The target was the gliding motility lipoprotein GldH from a Saprospiraceae bacterium.

Target sequence: MRGIPSALLYLLPLTILSSCLADHFYAETAEIVDQSWQYVDTLEYSFDIQDTTTRYDIGLTIKHSDEYAFQNLYVKIFTVFPDGKNLAQTLPIDFADHTGKWYGVCSGDICTLEVILQENAIFNQMGMHHFKIAQFMRVDPVIGIESIGLFLDQKD

Starting minibinder sequence: MSVREKLEELVNLDVEESVVEFKYSEEVKDEIIDFLDELAEKNGAKVKYNEVLSEKGPKGAKIGKVKVNGYKITLFKVYDGENAYLYLRKYKE

Predicted structure:
């Protein structure tokens, strides 16, 4: 065992495995304490882009209570680019059809909804990108959102 | 068919899920509330009601629900342009 520390052996197998099995380029989940989302509670995500030609689908995985009161959730999404410029967008996310039936898959008291925000996105800047999500309802706090995950999926 | 007749039909159907629609009015809402309160009392349950938020906010909201006899009924108010509608959705839990 001379000349190669055990840490180097672990790094080699990990490097090989990570290139073949990832479903998501990026996935991180932000939990909302007590399902009580205040106006001031901005959910934050960051990811590093090193290939400006790769296309991604950008989506959210939302877990919400069956007791969530509204058909939809308005959110404001902020993107901070590596050069420090920013973009803000307001969009509705529909949780239920017009009869109040949840689109998500429900198990017990929690429904999981997957939403595609953008298909075939290209990030034309290398470096760290920041995504921030704030609730934009006319209600503070919004009750019944457990978590919001952000994911990026590479396209073929 | 009257409001009460539609609600009786909804409750008596033994299906996994059913829905009935009404055009919104305060009279129709009050008739629905009376029916749901009667249904709940008869079955030892209580209807949970929520205040509807400002019309400038959500596209729709759940304004009442009750669980009776192994099923749930939700009362849902939704806007379609300047019109509002009430939906009762009955489903097995």
């Amino acid at each position: 065992m001379r000349g190669i520390p055990s840490a180097l052996l672990y790094l080699l197998p990990l490097t090989i495995l990570s290139s073949c099995l990832a479903d998501h380029f990026y996935a991180e989940t932000a939990e909302i304490v007590d399902q009580s989302w205040q106006y001031v509670d901005t959910l934050e995500y960051s990811f590093d882009i090193q290939d400006t030609t790769t296309r991604y689908d950008i989506g959210l995985t939302i877990k919400h209570s069956d007791e969530y009161a509204f058909q939809n959730l308005y959110v404001k999404i902020f993107t901070v680019f590596p050069d420090g410029k920013n973009l803000a967008q307001t969009l509705p996310i529909d949780f239920a059809d017009h009869t109040g039936k949840w689109y998500g898959v429900c198990s017990g008291d929690i429904c999981t909804l997957e939403v595609i925000l953008q298909e075939n996105a290209i990030f034309n800047q290398m470096g760290m990108h920041h995504f921030k999500i704030a609730q934009f309802m006319r209600v503070d706090p919004v009750i019944g959102i457990e978590s919001i995950g952000l994911f990026l999926d590479q396209k073929d | 068919m009257s409001v009460r007749e539609k609600l009786e039909e909804l409750v008596n159907l033994d299906v996994e899920e059913s829905v009935v629609e009404f055009k919104y009015s305060e009279e129709v809402k009050d008739e629905i509330i009376d029916f749901l309160d009667e249904l709940a009392e008869k079955n030892g349950a209580k209807v949970k009601y929520n205040e509807v938020l400002s019309e400038k906010g959500p596209k729709g909201a759940k304004i009442g629900k009750v669980k009776v006899n192994g099923y749930k009924i939700t009362l849902f108010k939704v806007y379609d342009g300047e019109n509002a509608y009430l939906y009762l959705r009955k489903y097995k839990e």

All structures and outcomes described here were computed predictions, and none was measured in an experiment.

## Step 1: Glu17 and Arg89

Two binder strand residues changed together, glutamate 17 to isoleucine and arginine 89 to leucine. Both had rested against the target's Lys101, Glu17 forming a salt bridge and Arg89 bringing a like charge close. The prediction was much weaker binding than for the starting design, which remained the working design.

The variant could not be placed reliably on the target. Losing two polar side chains may have outweighed any relief from charge repulsion, but their separate effects were unknown.

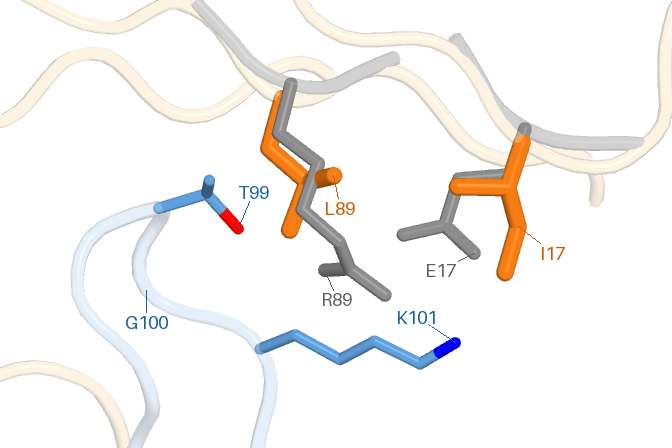
Glutamate 17 to isoleucine and arginine 89 to leucine, laid onto the earlier pose near target Thr99, Gly100 and Lys101, with old side chains gray, new ones orange and target residues blue. The close-ups each come from a single predicted structure, whose polar contacts are dashed; the text goes by what most predictions agree on, which may be fewer bonds.

## Step 2: Pro58 and Lys62

This step changed proline 58 to valine and lysine 62 to arginine. Pro58, in a binder loop, had touched the target's Phe70, while Lys62, on the second strand, had hydrogen-bonded to the backbone of target Asp66 and Ala69. With both substitutions applied, predicted binding was enhanced, and this became the working design.

Val58 still touched Phe70. Arg62 kept the backbone pairing with Ala69 and engaged target Glu67 through packing, a salt bridge and a hydrogen bond to its backbone. In the binder loop, Lys56, Gly57 and Lys59 gained contacts with target Arg138, Asn72 and Gln71, respectively, although Leu53 left Phe70. Arginine's broad charged group and a loop freed from proline could both have helped.

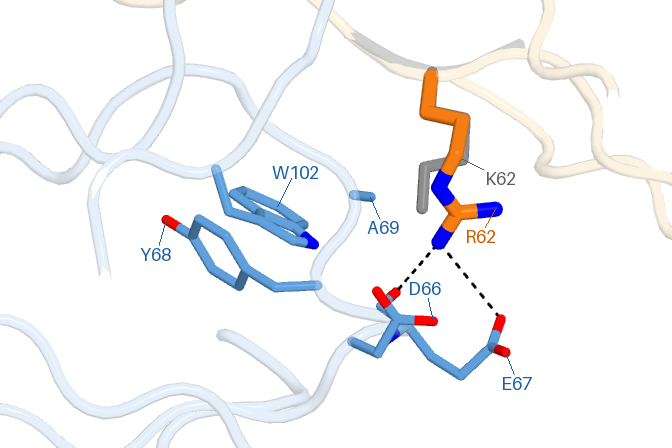
Lysine 62 to arginine, beside target Asp66, Glu67, Tyr68, Ala69 and Trp102.

## Step 3: Lys56 and Tyr87

The substitutions were lysine 56 to leucine, in the loop against target Arg138, and tyrosine 87 to serine, on the fourth strand against target His98 and Thr99. Swapped into the working design, they impaired modelled binding and were dropped.

Leu56 still reached Arg138, but Ser87 only grazed His98 and Thr99. Loss of the aromatic ring's packing was the more visible explanation, though neither substitution was tested alone.

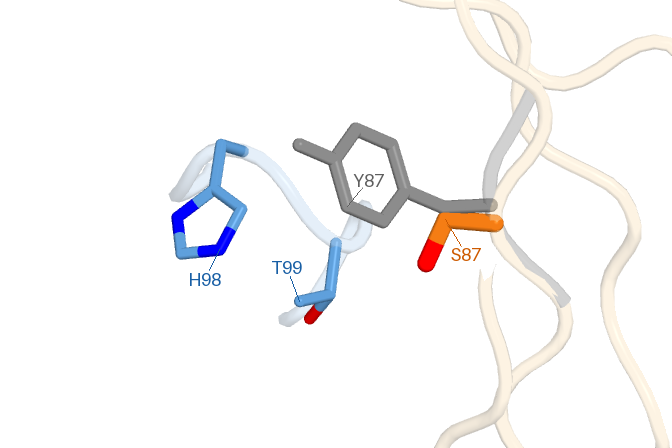
Tyrosine 87 to serine, beside target His98 and Thr99.

## Step 4: Phe76

On the third strand, the substitution was phenylalanine 76 to tryptophan. The old ring had lain against target Gln71, His98, Thr99 and Gly100. With tryptophan in place, the binder was expected to bind about as well as before, so Phe76 stayed.

The larger ring kept Gln71 and Gly100, left His98 and Thr99, and reached target Ala69, Phe70 and Trp102. The binder's Arg89 also settled against Thr99. These gains and losses may have roughly cancelled.

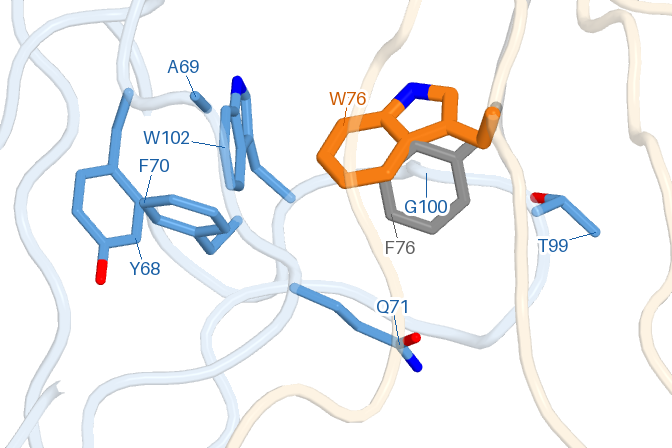
Phenylalanine 76 to tryptophan, among target Ala69, Phe70, Gln71, Gly100 and Trp102.

## Step 5: Val58 and Arg62

Next came valine 58 to proline, restoring the original neighbour of target Phe70, and arginine 62 to isoleucine, replacing a partner of target Glu67 and Ala69. The computed result was weaker binding than for the working design, and neither substitution was kept.

Pro58 touched Phe70, and Ile62 retained the backbone pairing with Ala69 while meeting target Trp102. However, position 62 lost its interactions with Glu67, and binder Lys56 and Gly57 lost the contacts gained in step 2. A stiffer loop, the missing charge, or both could have been responsible.

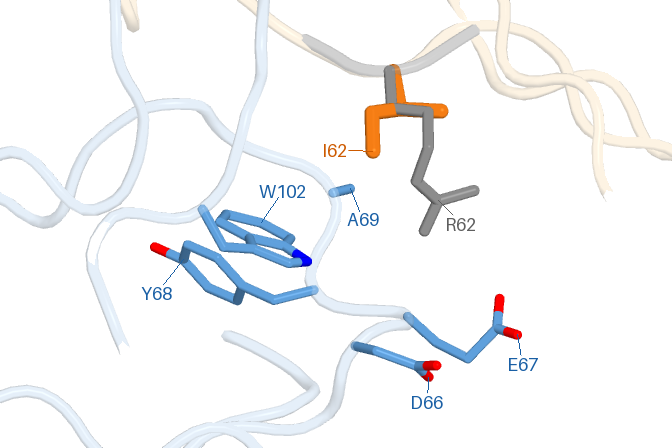
Arginine 62 to isoleucine, beside target Asp66, Glu67, Ala69 and Trp102.

## Step 6: Gly60

This step changed glycine 60 to lysine on the second strand, where the binder's backbone had hydrogen-bonded with target Gln71. With this substitution applied, predicted binding was greatly reduced, and glycine was retained.

No dependable bound arrangement emerged. Glycine has only a hydrogen in place of a side chain and adopts backbone angles that other residues disfavor, so lysine probably crowded the interface or distorted the strand.

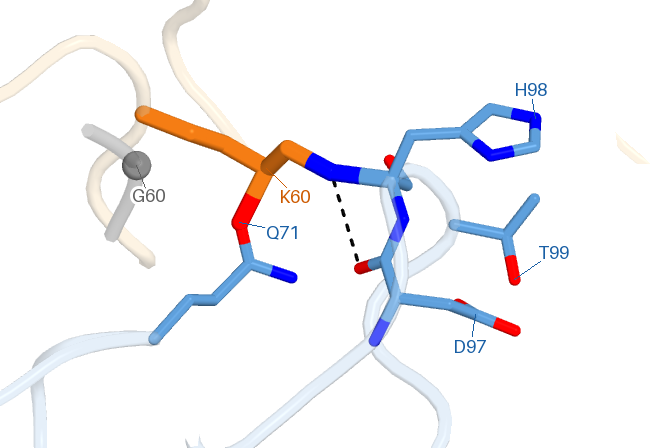
Glycine 60 to lysine, near target Gln71, Asp97, His98 and Thr99.

## Step 7: Arg62 and Val78

Arginine 62 to lysine was paired with valine 78 to leucine. Arg62 had engaged target Glu67 and Ala69, and Val78, on the third strand, had touched target His98. Introduced into the working design, the pair severely impaired modelled binding and was discarded.

Lys62 kept the Ala69 pairing but turned from Glu67 to target Asp66, forming a salt bridge and a hydrogen bond to its backbone. Leu78 still touched His98. Losing Glu67 or adding bulk beside His98 may have mattered, but these modest contact changes did not explain so large a drop.

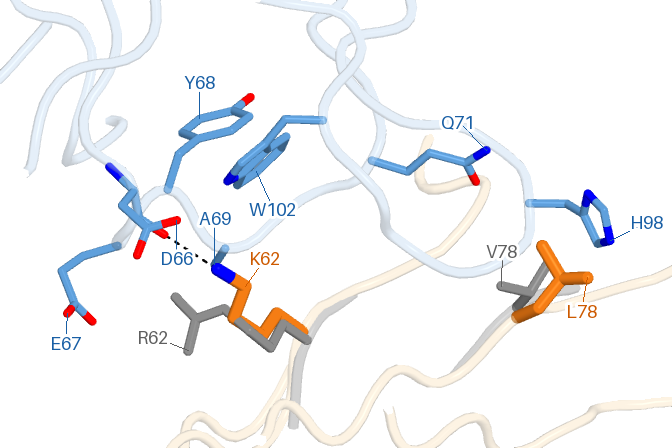
Arginine 62 to lysine and valine 78 to leucine, with target Asp66, Glu67, Ala69, Gln71 and His98.

## Step 8: Phe76

Changing phenylalanine 76 to tyrosine added a hydroxyl to the ring that lay against target Gln71, His98, Thr99 and Gly100. With tyrosine in place, the binder was predicted to bind far worse, and the working design stood.

Tyr76 kept those contacts except the one with His98. Its hydroxyl may have lacked room or a hydrogen-bond partner, a costly situation for a buried polar group, though the contacts did not establish this.

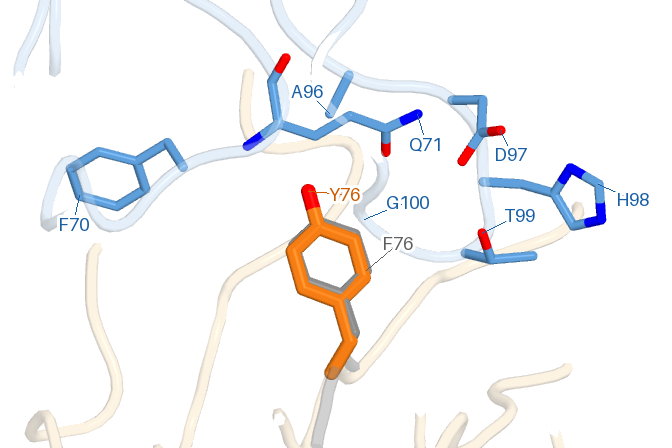
Phenylalanine 76 to tyrosine, among target Phe70, Gln71, His98, Thr99 and Gly100.

## Step 9: Arg89

On the fourth strand, arginine 89 to methionine replaced the positive side chain resting against the target's likewise positive Lys101. The prediction was much weaker binding than for the working design, so Arg89 stayed.

As in step 1, the binder found no trustworthy placement, this time with its Glu17 intact. This suggested that position 89 needed a polar side chain, and that two nearby like charges were not necessarily a liability.

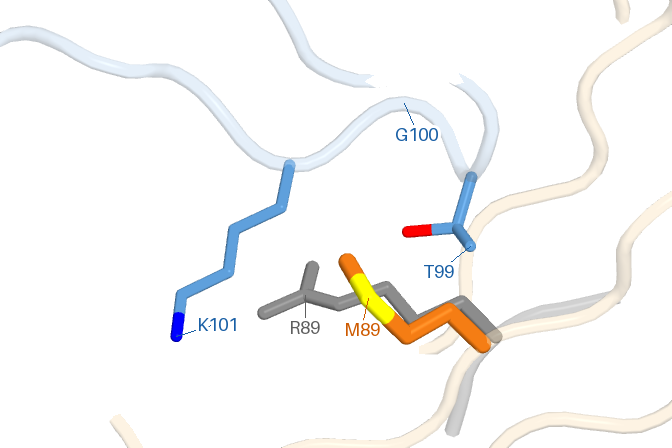
Arginine 89 to methionine, near target Thr99, Gly100 and Lys101.

## Step 10: Lys59 and Val78

The substitutions were lysine 59 to glutamine and valine 78 to leucine. From the binder loop, Lys59 had touched target Gln71, Asn72 and Asp94, with a backbone hydrogen bond to Asn72 and a salt bridge to Asp94. Val78 had touched target His98. With both applied, computed binding was sharply reduced, and neither was carried forward.

The complex was too uncertain to interpret. Neutral glutamine could not have preserved the salt bridge, but Leu78 had also accompanied the large drop in step 7, so either substitution could have contributed.

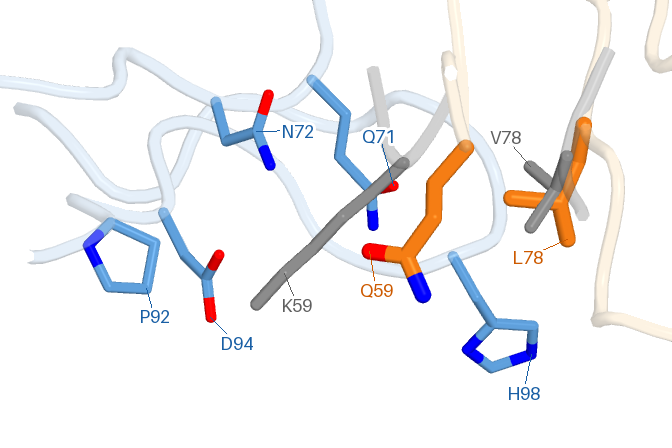
Lysine 59 to glutamine and valine 78 to leucine, with target Gln71, Asn72, Asp94 and His98.

## Step 11: Lys65

This step changed lysine 65 to leucine on the second strand, where lysine had formed salt bridges with target Asp66 and Glu67. Swapped into the working design, leucine impaired predicted binding and was set aside.

Leu65 lay against Glu67 but offered no charge, and the binder's Arg62 also lost its salt bridge to that residue. This acidic target loop apparently favored positive partners over hydrophobic packing.

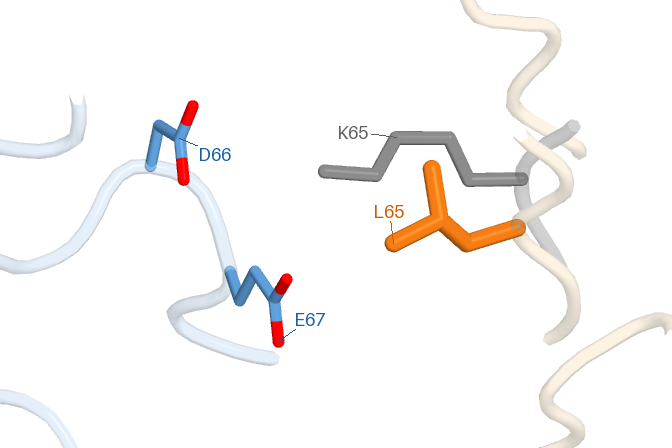
Lysine 65 to leucine, beside target Asp66 and Glu67.

## Step 12: Arg89

Arginine 89 to asparagine put a short, neutral, polar residue where arginine had leaned on target Lys101. With asparagine in place, the binder was expected to bind less well, and arginine was retained.

Asn89 hydrogen-bonded to the side chain and backbone of target Thr99, but binder Phe76 and Val78 both lost contact with target His98. Polarity may explain why the drop was smaller than with methionine, while arginine's reach or charge seemed to supply something more.

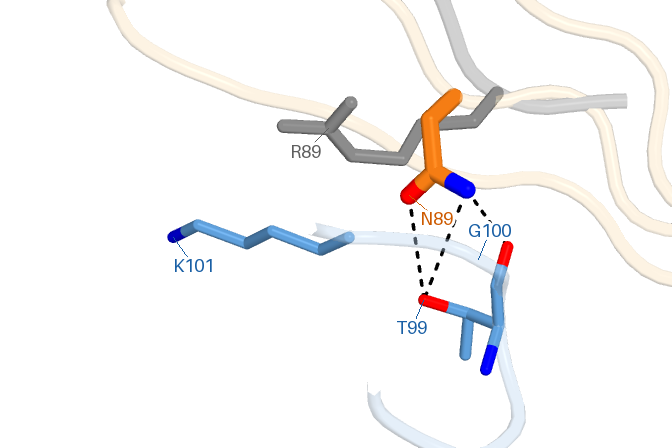
Arginine 89 to asparagine, near target Thr99, Gly100 and Lys101.

## Step 13: Val19

On the first strand, valine 19 to alanine shortened a side chain that had touched target Thr99. Predicted binding was essentially unchanged relative to the working design, which kept Val19.

Ala19 made no consistent contact with the target, while the binder's Arg89 moved against Thr99. The valine's contribution was probably small or easily replaced.

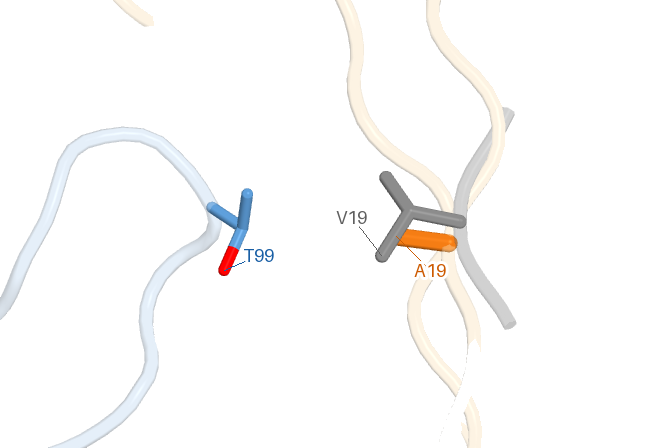
Valine 19 to alanine, beside target Thr99.

## Step 14: Val78

Valine 78 to serine placed a small polar residue where valine had rested against target His98. With this substitution applied, modelled binding was enhanced, and Ser78 entered the working design.

Ser78 formed a hydrogen bond to the backbone of His98. The site seemed to suit a compact hydrogen-bonding group better than a hydrophobic one, which was also consistent with the poor predictions for both Leu78 variants.

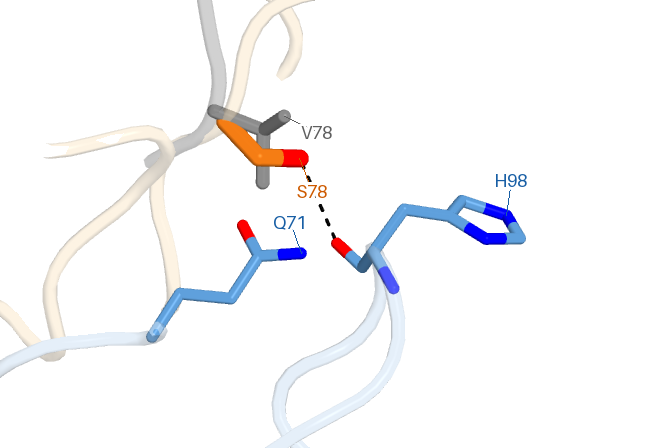
Valine 78 to serine, beside target Gln71 and His98.

## Step 15: Ala61

On the second strand, the substitution was alanine 61 to proline. Alanine had made only glancing contact with target Ala69 and Phe70. Placed in the working design, proline impaired computed binding and was not kept.

Pro61 pressed against Phe70, but the binder shifted, and its Glu17, Val19 and Gly57 lost contacts with target Lys101, Thr99 and Asn72, respectively. Proline restricts the backbone and lacks an amide hydrogen, so it may have distorted the strand between binder Gly60 and Arg62, both of which paired with the target's backbone.

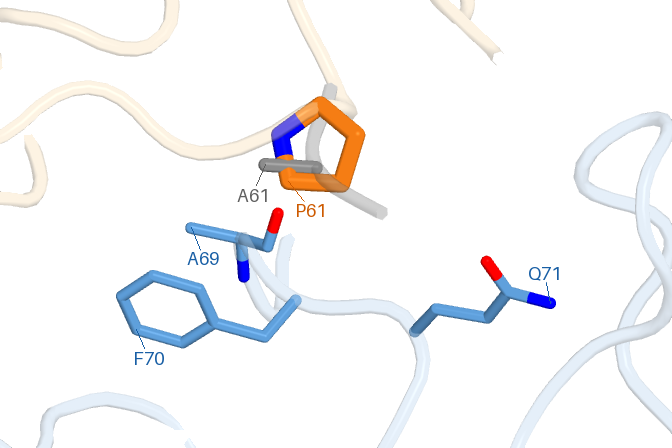
Alanine 61 to proline, beside target Ala69, Phe70 and Gln71.

## Step 16: Phe76

Phenylalanine 76 to tryptophan was tried in the current working design, where the old ring still touched target Gln71, His98, Thr99 and Gly100. With tryptophan in place, the binder was predicted to bind better, and this became the working design.

Trp76 reached target Ala69, Phe70 and Trp102 while keeping Gln71, Thr99 and Gly100. The binder's Ser78 now packed against His98 and hydrogen-bonded to Gln71, although its Gly60 lost a hydrogen bond to Gln71. Only Ser78 distinguished this variant from the neutral one in step 4, so the benefit appeared to depend on that neighbour. Serine may have made room for the larger ring while holding on to His98.

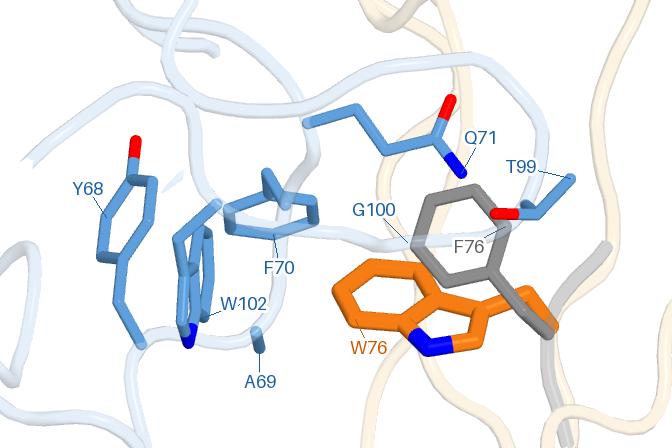
Phenylalanine 76 to tryptophan, among target Ala69, Phe70, Gln71, Thr99, Gly100 and Trp102.

## Step 17: Ala61

Alanine 61 to phenylalanine enlarged a side chain that by now rested against target Phe70. The prediction was binding about equal to that of the working design, so Ala61 stayed.

Phe61 touched Phe70 and found no new partner. The position apparently tolerated bulk, supporting the idea that proline's cost had come from its backbone constraints.

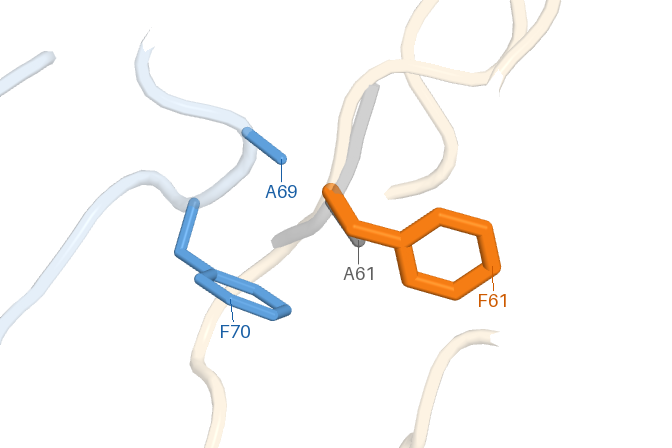
Alanine 61 to phenylalanine, beside target Ala69 and Phe70.

## The resulting design

The best design came from step 16 and carried proline 58 to valine, lysine 62 to arginine, phenylalanine 76 to tryptophan and valine 78 to serine. It was predicted to bind far better than the starting design, with a confidently modelled interface.

Final sequence: MSVREKLEELVNLDVEESVVEFKYSEEVKDEIIDFLDELAEKNGAKVKYNEVLSEKGVKGARIGKVKVNGYKITLWKSYDGENAYLYLRKYKE

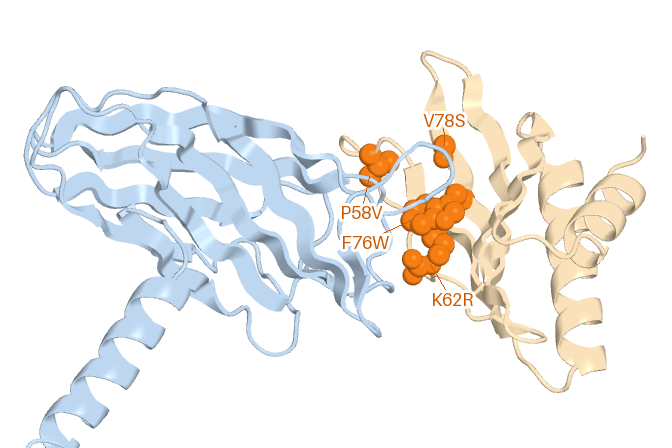
The whole final complex, with the target pale blue, the binder pale orange and the side chains that differ from the start as orange spheres.

## What the predictions favored

The predictions favored positive binder residues facing the target's acidic ones: Arg62 at Glu67, Lys65 at Asp66 and Glu67, and Lys59 at Asp94, although only Lys65 was tested alone. They also favored a binder strand whose backbone could pair with target Gln71 and Ala69, with glycine at 60 and either alanine or phenylalanine at 61. Valine at binder position 58, against target Phe70, was favored in combination with Arg62.

Between the target segments around Phe70 and His98, the preferred binder combination was a large tryptophan at 76 beside a small, hydrogen-bonding serine at 78. Along the target loop from His98 to Lys101, the predictions favored a long, polar arginine at binder position 89 and probably an aromatic ring at 87, while the valine at 19 mattered little.

They disfavored lysine at binder position 60, proline at 61, leucine at 65, tyrosine at 76, and methionine or, less severely, asparagine at 89. Leucine at 78 also looked like a residue to avoid, though it appeared only alongside other substitutions.